User: The target is a bacterial arsenite methyltransferase.

Target sequence: MLQFLANAIDNPLRRKIQPPDKTAIRHGIKEGMNVLEIGPGNGRYTIEAARQVGQNGKVTTIDIEERMIERVKNRMKNEGIKNIETQVANVYKLPYQDNSFDLIYMIAVFNEIPHQGDALKEFYRVLKPKGLLVFSELLLDPDYPLAKTLIGKVEKYPFRLKEKIGNFFHYTLKFEKI

Starting minibinder: SMAYLLSLFPPEDFKMLKEMIEEFYKEFGEQYGIGTPEFEAVLEEFEAMLPVWIYNVAVRRKAEQ

In silico complex, binder last:
């Protein structure tokens, strides 16, 4: 993945439309939660999720590329944030036990996953009962999927759409583990 | 211009572009009614964002070789 794409994902226009602090709230992240983030980019959204869960909660963030994880670690250090765990990991075989997380979220990541069904099976496994699977998509992203397409893919698995926030330009979908 | 931006757009992605335009009109046409002030406001936003998306797709495709 080129460095330009990472910078394009986290740019001033994106932050205006999709502010990191408001995005954490929009995702339904609450104090005390154990949250899994897929694909942190440069960590701006990771940091705000960690602030939202507070010191009694934890954010675990994963990427298949070590370079992306290193960027998150650098941001954690600069921001003084300690309740983030970073891991180089593959979404097809997550290194976590069943029923570990209250909430999984990804921003502009799902359409980059080649074997989405295998990933969804793992997301289901590591989510707690009634846990939330959350997707945020923004039209600016080249991989932006139509909401109806994403819903159709996820509902082939034991998830139920609980909430849709936003509109065509910027939507967030929250699914509940059945 | 839009014609120039489209000349840069990868032909293999035109189906997605067409589907995006169709879904925009379906969602906001049903919600507001085509031609209403509310519809025109969201149409203006779409017209502003779509060239940016087209450019970003072209850049991503070039980077993927």
């Amino acid at each position: 993945m080129l460095q330009f794409l990472a910078n394009a994902i986290d740019n001033p226009l994106r932050r205006k439309i999709q502010p990191p602090d408001k995005t954490a709230i929009r995702h339904g992240i609450k104090e005390g939660m154990n949250v899994l983030e897929i694909g942190p980019g440069n960590g701006r959204y990771t940091i705000e999720a960690a602030r939202q869960v507070g010191q009694n909660g934890k954010v675990t963030t994963i990427d298949i590329e070590e370079r992306m994880i290193e960027r998150v670690k650098n941001r954690m250090k600069n921001e003084g944030i300690k309740n983030i765990e970073t891991q180089v990991a593959n979404v097809y075989k997550l290194p976590y036990q069943d029923n570990s997380f209250d909430l999984i979220y990804m921003i502009a990541v799902f359409n980059e996953i080649p074997h989405q069904g295998d990933a969804l099976k793992e997301f289901y496994r590591v989510l707690k009962p009634k846990g939330l699977l959350v997707f945020s998509e923004l039209l600016l992203d080249p991989d932006y999927p139509l909401a109806k397409t994403l819903i159709g893919k996820v509902e082939k698995y034991p998830f139920r759409l609980k909430e849709k926030i936003g509109n065509f330009f910027h939507y967030t979908l929250k699914f509940e583990k059945i | 211009s839009m014609a120039y931006l489209l000349s840069l757009f990868p032909p293999e992605d035109f189906k997605m572009l067409k589907e995006m335009i169709e879904e925009f009109y379906k969602e906001f046409g049903e919600q507001y009614g085509i031609g209403t002030p509310e519809f025109e406001a969201v149409l203006e936003e779409f017209e502003a964002m779509l060239p940016v998306w087209i450019y970003n797709v072209a850049v991503r495709r070039k980077a993927e070789q």

Advisor: All structures and outcomes here are computed rather than measured, so real binding may differ.

User: In the binder, Glu19 grazes the target's Leu146, Phe24 and Phe46 lie against its Phe168 and Phe169, and Trp53 hydrogen-bonds to its Asp141 backbone. Phe46 and Trp53 also touch target Leu139. Should I expect Glu19Tyr, Phe24Ala, Phe46Met and Trp53Val together to boost binding?

Advisor: No, expect a decline, so the starting design remains the parent. The variant has no reliable pose. Losing three aromatic side chains probably strips away hydrophobic packing, though no single replacement can be blamed.

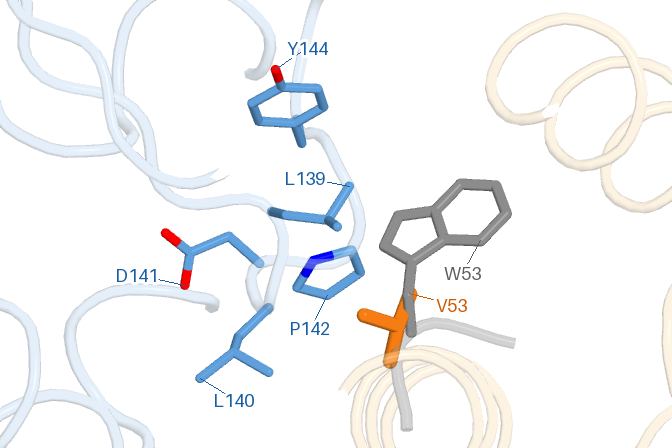
Trp53Val near target Leu139, Asp141 and Pro142, with the old side chain gray, the new one orange and target residues blue. Here and below, any dashes link polar atoms that lie close in one sampled model; the text follows the consensus of the predictions, so the two can differ.

User: Binder Met16 rests on the target's Tyr144, and Phe28 on its Asn167, Phe168 and Phe169. Does Met16Arg with Phe28Met reduce affinity?

Advisor: No, predicted affinity rises, and this variant becomes the parent. Arg16 hydrogen-bonds to the backbone of target Pro142, while Met28 only brushes Phe168. Arginine is a long hydrogen-bond donor suited to exposed loop carbonyls, which may outweigh the lost packing, but the two effects aren't separated.

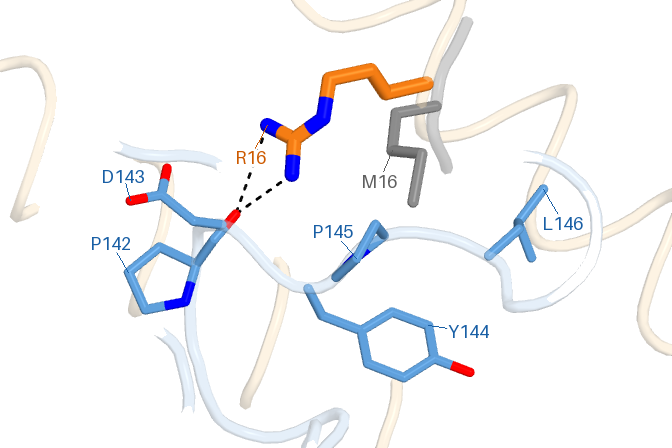
Met16Arg beside target Pro142, Asp143 and Tyr144.

User: On the binder's third helix, Glu38 has no lasting target contact and Glu45 touches the target's Phe169. Is Glu38Gln with Glu45Ile better, worse or the same as the parent?

Advisor: About the same in the predictions, so the parent stays. Gln38 makes no stable contact either, and Ile45 still meets Phe169. A nonpolar side chain should suit that ring, but this pair shows no benefit.

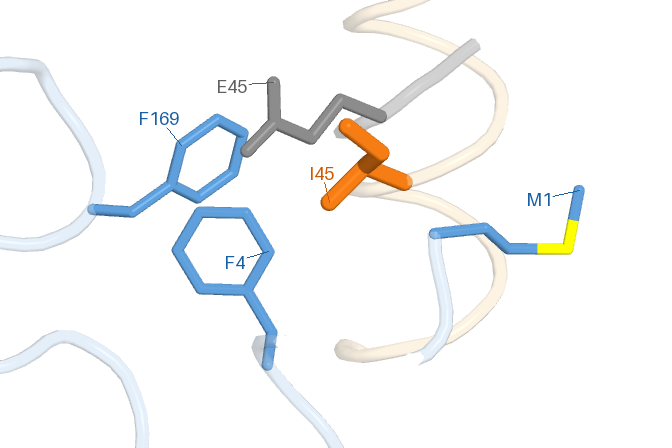
Glu45Ile with target Met1, Phe4 and Phe169.

User: Binder Phe46 sits against the target's Leu139, Phe168 and Phe169. Compare Phe46Asp with the parent: which binds more tightly?

Advisor: The parent, by a wide predicted margin, and it is kept. The variant finds no convincing placement. Aspartate is short and charged, so it would probably leave a gap while burying a carboxylate among nonpolar groups that cannot make up for the water it loses.

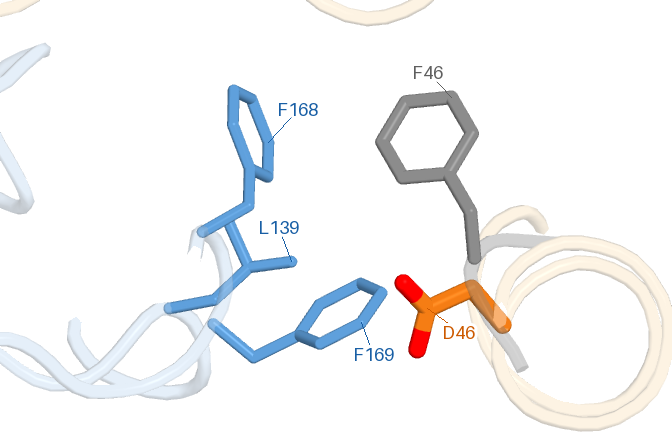
Phe46Asp laid onto the parent's pose, near target Leu139, Phe168 and Phe169.

User: Binder Arg16 bonds to the target's Pro142 backbone, and Phe24 contacts its Phe168 and Phe169. How does Arg16Tyr with Phe24Ile stack up against the parent?

Advisor: Far behind on predicted binding, so neither is kept. The pose is too uncertain to read contacts from. Tyrosine may not reproduce arginine's hydrogen bond, and isoleucine lacks a broad ring to set against the target's phenylalanines; either could matter.

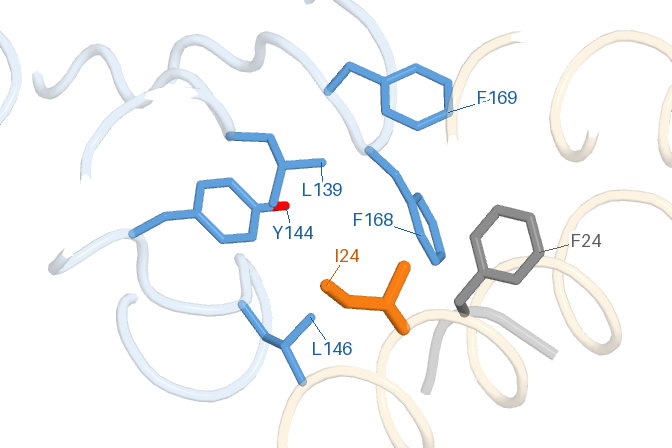
Phe24Ile near target Leu139, Phe168 and Phe169.

User: Binder Glu23 leans on the target's Leu146 and Phe168. Arg60 touches its Pro142 and forms a salt bridge with its Asp143. Might Glu23Ala with Arg60Ser bind more poorly?

Advisor: No, binding should be similar, and the parent is unchanged. Ala23 keeps Leu146 and Ser60 keeps Pro142. Binder Arg61 takes over the salt bridge to Asp143, and Trp53 gains a hydrogen bond to the Pro142 backbone, which may offset what is lost.

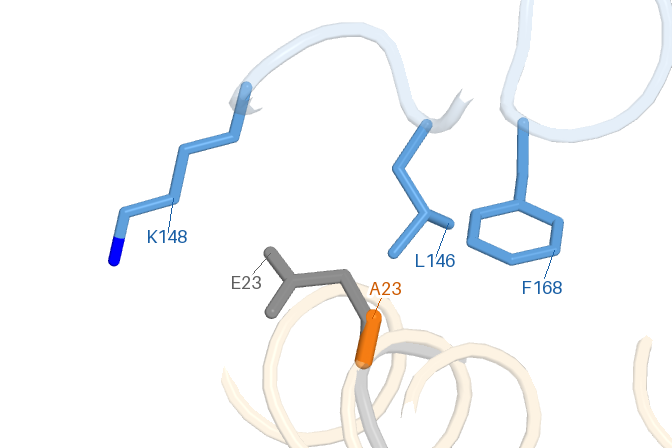
Glu23Ala beside target Leu146, Lys148 and Phe168.

User: Glu44, on the binder's third helix, makes no persistent contact with the target. Should I expect Glu44Lys to boost binding?

Advisor: Yes, a boost is likely, and this becomes the parent. Lys44 makes no persistent contact either, so the interface doesn't explain the gain. Reversing a charge in this glutamate-rich stretch might ease repulsion within the binder.

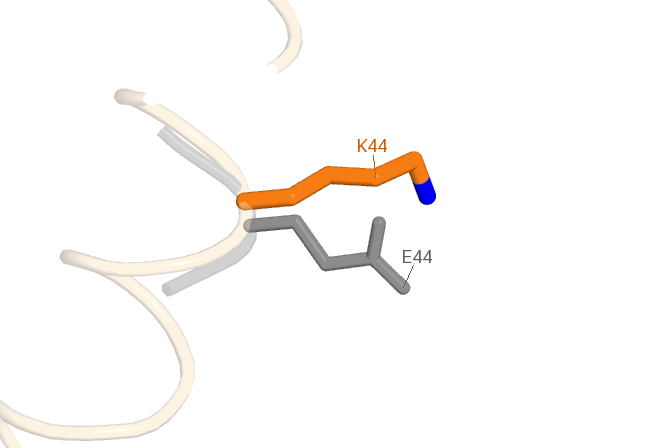
Glu44Lys, with no target residue near enough to be drawn.

User: Binder Met20 nestles among the target's Leu139, Tyr144 and Phe168, while Phe46 now meets its Phe168 and Phe169. Does Met20Ala with Phe46Met reduce affinity?

Advisor: Yes, predicted affinity falls sharply, and the parent stands. No dependable pose emerges. Alanine would leave a hollow among three hydrophobic target residues, although the ring lost at position 46 could also contribute.

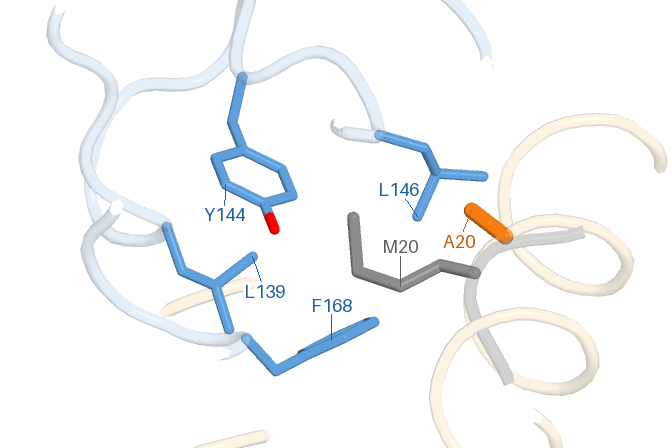
Met20Ala laid onto the parent's pose, among target Leu139, Tyr144, Leu146 and Phe168.

User: Binder Met20 has those same contacts, Met28 touches the target's Phe168, Ala48 has no regular partner, and Val52 meets target Leu140. Is the variant with Met20Phe, Met28Phe, Ala48Phe and Val52Ile better, worse or the same?

Advisor: Better, by prediction, and all four carry forward. Phe20 adds the target's Leu146 to its contacts, the restored Phe28 spans Asn167, Phe168 and Phe169, Phe48 skims Leu13, and Ile52 stays on Leu140.

Elsewhere, binder Glu27 gains a hydrogen bond to the target's Phe168 backbone, Lys26 no longer sits near the like-charged target Lys148, and Val42 leaves target Phe169. Fuller hydrophobic coverage is a plausible cause, with the credit belonging to the set.

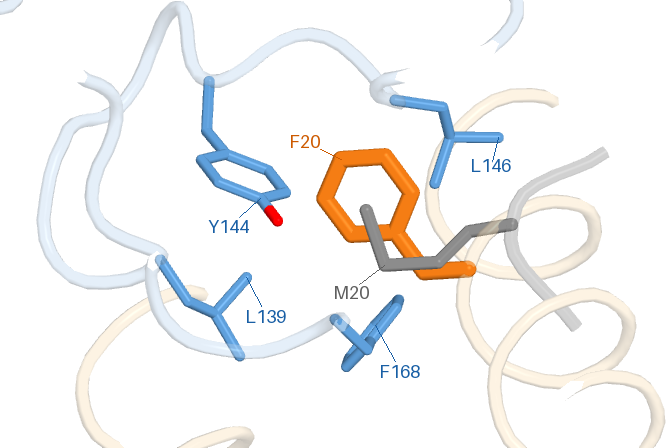
Met20Phe among target Leu139, Tyr144, Leu146 and Phe168.

User: Binder Glu27 lies against the target's Phe168 and hydrogen-bonds to its backbone. Compare Glu27Lys with the parent: which binds more tightly?

Advisor: The parent is predicted to bind much more tightly and is retained. Lys27 loses the hydrogen bond and brings its positive charge close to target Lys164. Binder Phe20 slips off Phe168, and Phe28 off Asn167 and Phe169, though Val42 regains Phe169. Glutamate can accept a hydrogen bond from a backbone amide and lysine cannot, so this bond may anchor the surrounding packing.

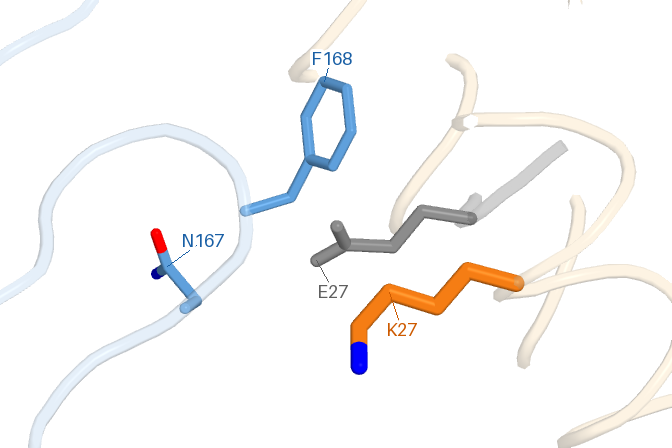
Glu27Lys next to target Asn167 and Phe168.

User: Binder Ala41 has no settled target contact, and Glu45 touches the target's Phe169. How does Ala41Lys with Glu45Ile stack up against the parent?

Advisor: Ahead on predicted binding, making it the new parent. Lys41 has no settled contact either, Ile45 lies on Phe169, and binder Phe46 regains target Leu139. Isoleucine may suit this nonpolar edge, but it brought no gain alongside Glu38Gln, so Lys41 or the changed surroundings may matter.

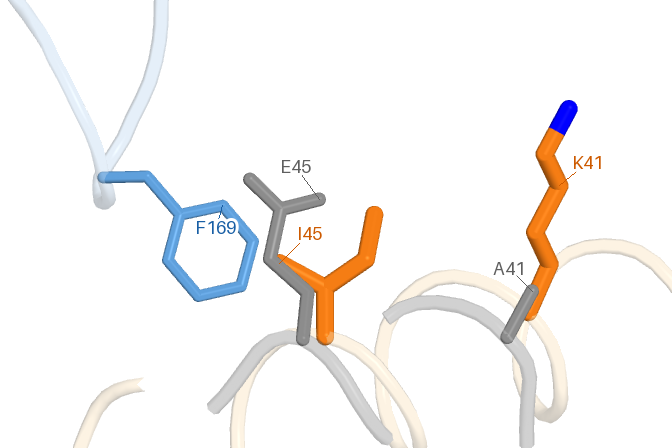
Glu45Ile and Ala41Lys, with target Phe169.

User: Neither Pro10, in a binder loop, nor Lys18, on its second helix, holds a contact with the target. Might Pro10Thr with Lys18Gly bind more poorly?

Advisor: No, it should bind better, and both replacements join the parent. Neither new residue engages the target. Binder Trp53 gains packing against target Pro142, while Glu27 loses touch with target Asn167. These small shifts don't clearly explain the gain, particularly since glycine usually destabilizes a helix.

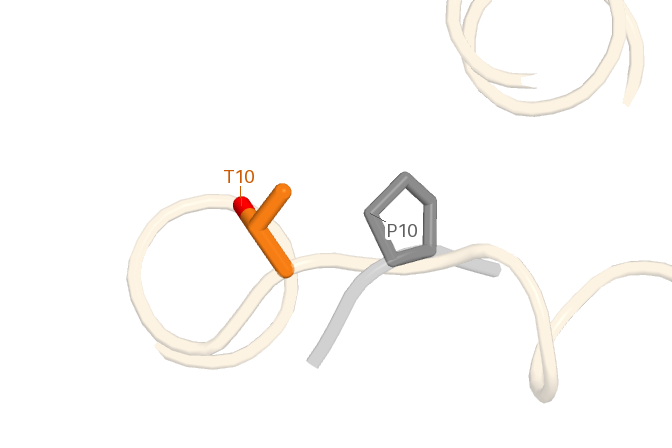
Pro10Thr with the old binder laid onto the new pose and no target residue near enough to be drawn.

User: Binder Asn56 hydrogen-bonds to the target's Leu140 backbone, Arg60 pairs with its Asp143, and both touch its Pro142. Should I expect Asn56Gln with Arg60Lys to boost binding?

Advisor: No, expect little change, so the parent stays. Gln56 gives up the hydrogen bond but contacts target Ile9 as well as Pro142. Lys60 keeps the salt bridge and leaves Pro142. The preserved charge and new packing may balance the losses.

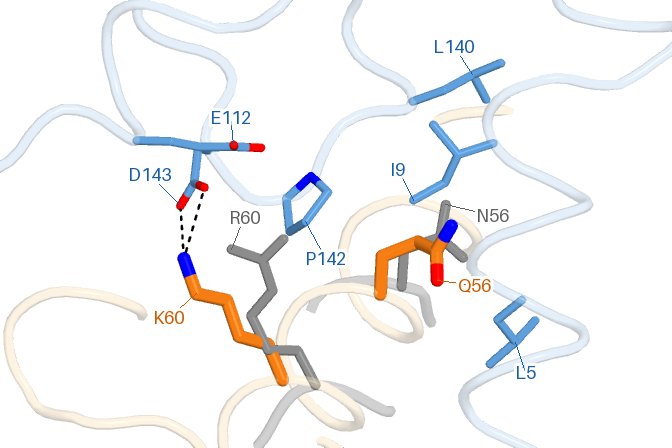
Asn56Gln and Arg60Lys near target Ile9, Leu140, Pro142 and Asp143.

User: Binder Phe46 contacts the target's Leu139, Phe168 and Phe169, and Arg60 its Pro142 and Asp143. Does Phe46Met with Arg60His reduce affinity?

Advisor: No, predicted affinity is about level, and the parent is kept. Met46 holds both phenylalanines but not Leu139. His60 touches Pro142 without the salt bridge, and binder Trp53 loses its packing on Pro142.

Methionine seems large and nonpolar enough here, unlike aspartate. That points toward the accompanying replacements in the earlier Phe46Met variants, including Met20Ala, although their parents differed.

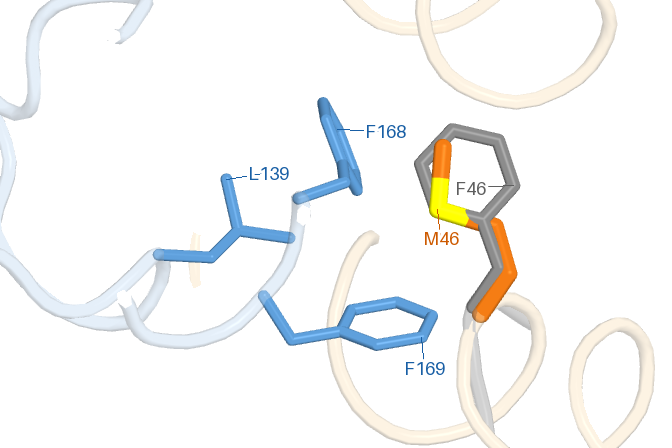
Phe46Met against target Leu139, Phe168 and Phe169.

User: Binder Arg16 now bonds to the backbone at target Pro142 and Tyr144, while Glu27 touches target Phe168 and bonds to its backbone. Is Arg16Val with Glu27Phe better, worse or the same?

Advisor: Much worse in the predictions, so both are dropped. Neither new side chain holds onto the target. Binder Phe20 and Glu23 lose Phe168 and Phe28 loses Asn167, though Met49 picks up target Leu138. Neither new side chain can form the lost hydrogen bonds, and the loosened packing resembles that with Glu27Lys, suggesting position 27 is at least partly responsible.

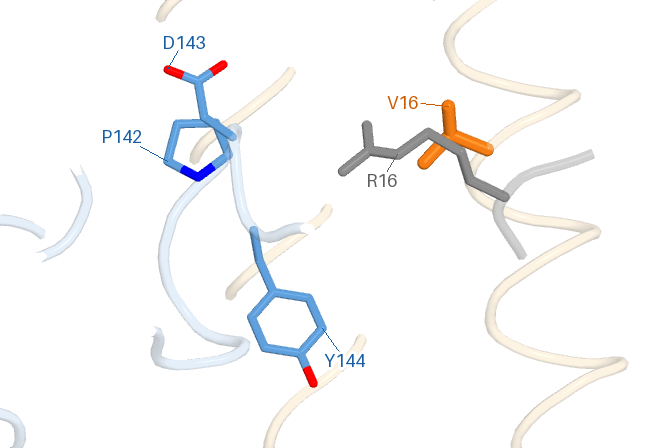
Arg16Val near target Pro142, Asp143 and Tyr144.

User: Binder Glu23 touches the target's Leu146 and Phe168 and forms a salt bridge with its Lys148. Met49 covers target Leu139, Leu140 and Phe169. Compare Glu23Met with Met49Val against the parent: which binds more tightly?

Advisor: The parent is expected to, and it stays. Met23 keeps the packing without the salt bridge, Val49 reaches only Leu139, and binder Phe48 leaves target Leu13. Since alanine at position 23 was tolerated earlier, valine's short reach is the likelier cause, though it isn't isolated.

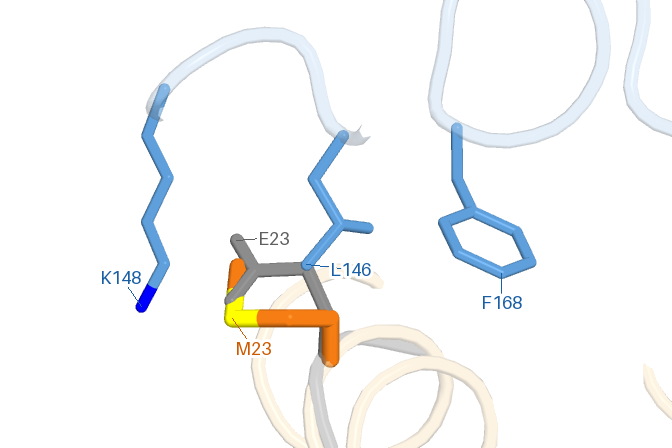
Glu23Met beside target Leu146, Lys148 and Phe168.

User: Binder Glu19 grazes the target's Leu146, Phe20 meets its Leu139, Tyr144, Leu146 and Phe168, and Met49 its Leu139, Leu140 and Phe169. Trp53 rests on target Leu139 and Pro142 and bonds to the backbone at Asp141 and Pro142. How does the variant with Glu19Val, Phe20Asn, Met49Trp and Trp53Asn stack up?

Advisor: Far behind the parent on predicted binding, so none is kept. It has no trustworthy pose. Small polar asparagines probably cannot replace two rings on this hydrophobic surface, and tryptophan may crowd position 49, but the individual effects are unknown.

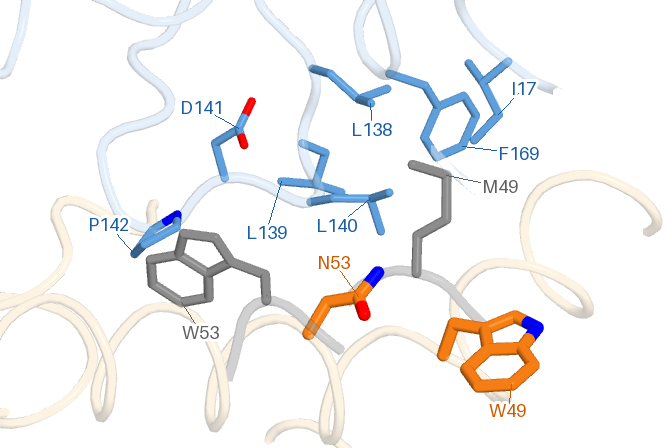
Met49Trp and Trp53Asn laid onto the parent's pose, near target Leu139, Leu140, Pro142 and Phe169.

User: Which design is best overall?

Advisor: The parent established by Pro10Thr and Lys18Gly, which also carries Met16Arg, Met20Phe, Ala41Lys, Glu44Lys, Glu45Ile, Ala48Phe and Val52Ile. It is predicted to bind far better than the starting design, with a confidently modelled interface.

Its sequence: SMAYLLSLFTPEDFKRLGEFIEEFYKEFGEQYGIGTPEFEKVLKIFEFMLPIWIYNVAVRRKAEQ

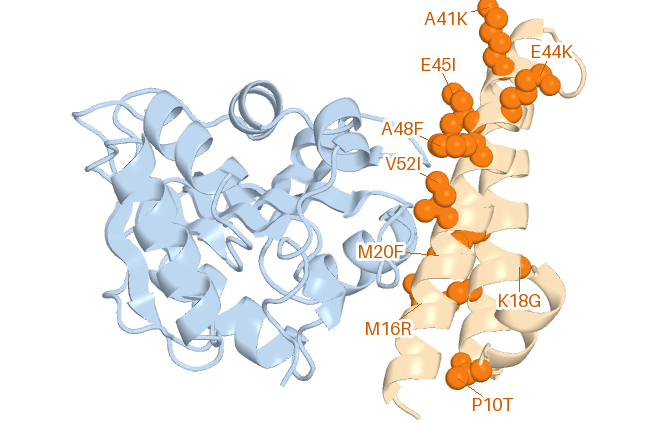
The whole final complex, with the target pale blue, the binder pale orange and side chains that differ from the start as orange spheres.

User: What does this target want from a binder?

Advisor: The predictions favor two helices covering the hydrophobic loop residues Leu139, Leu140, Tyr144, Leu146, Phe168 and Phe169 of the target. On the binder, that means phenylalanines at 20, 24 and 28, phenylalanine or methionine at 46, a long nonpolar side chain such as methionine at 49, and tryptophan at 53. Ile45, Phe48 and Ile52 extend the patch. Most of these preferences come from combined replacements.

Around that core, they favor hydrogen bonds to the target's backbone: binder Glu27 to Phe168, and probably Arg16 to Pro142 and Tyr144. Binder positions 23, 56 and 60 look more forgiving, and the salt bridges from 23 and 60 appear dispensable.

The clearest things to avoid are aspartate at 46 and lysine at 27, each very costly alone in the predictions. Variants that put small or polar side chains in the core also fare poorly.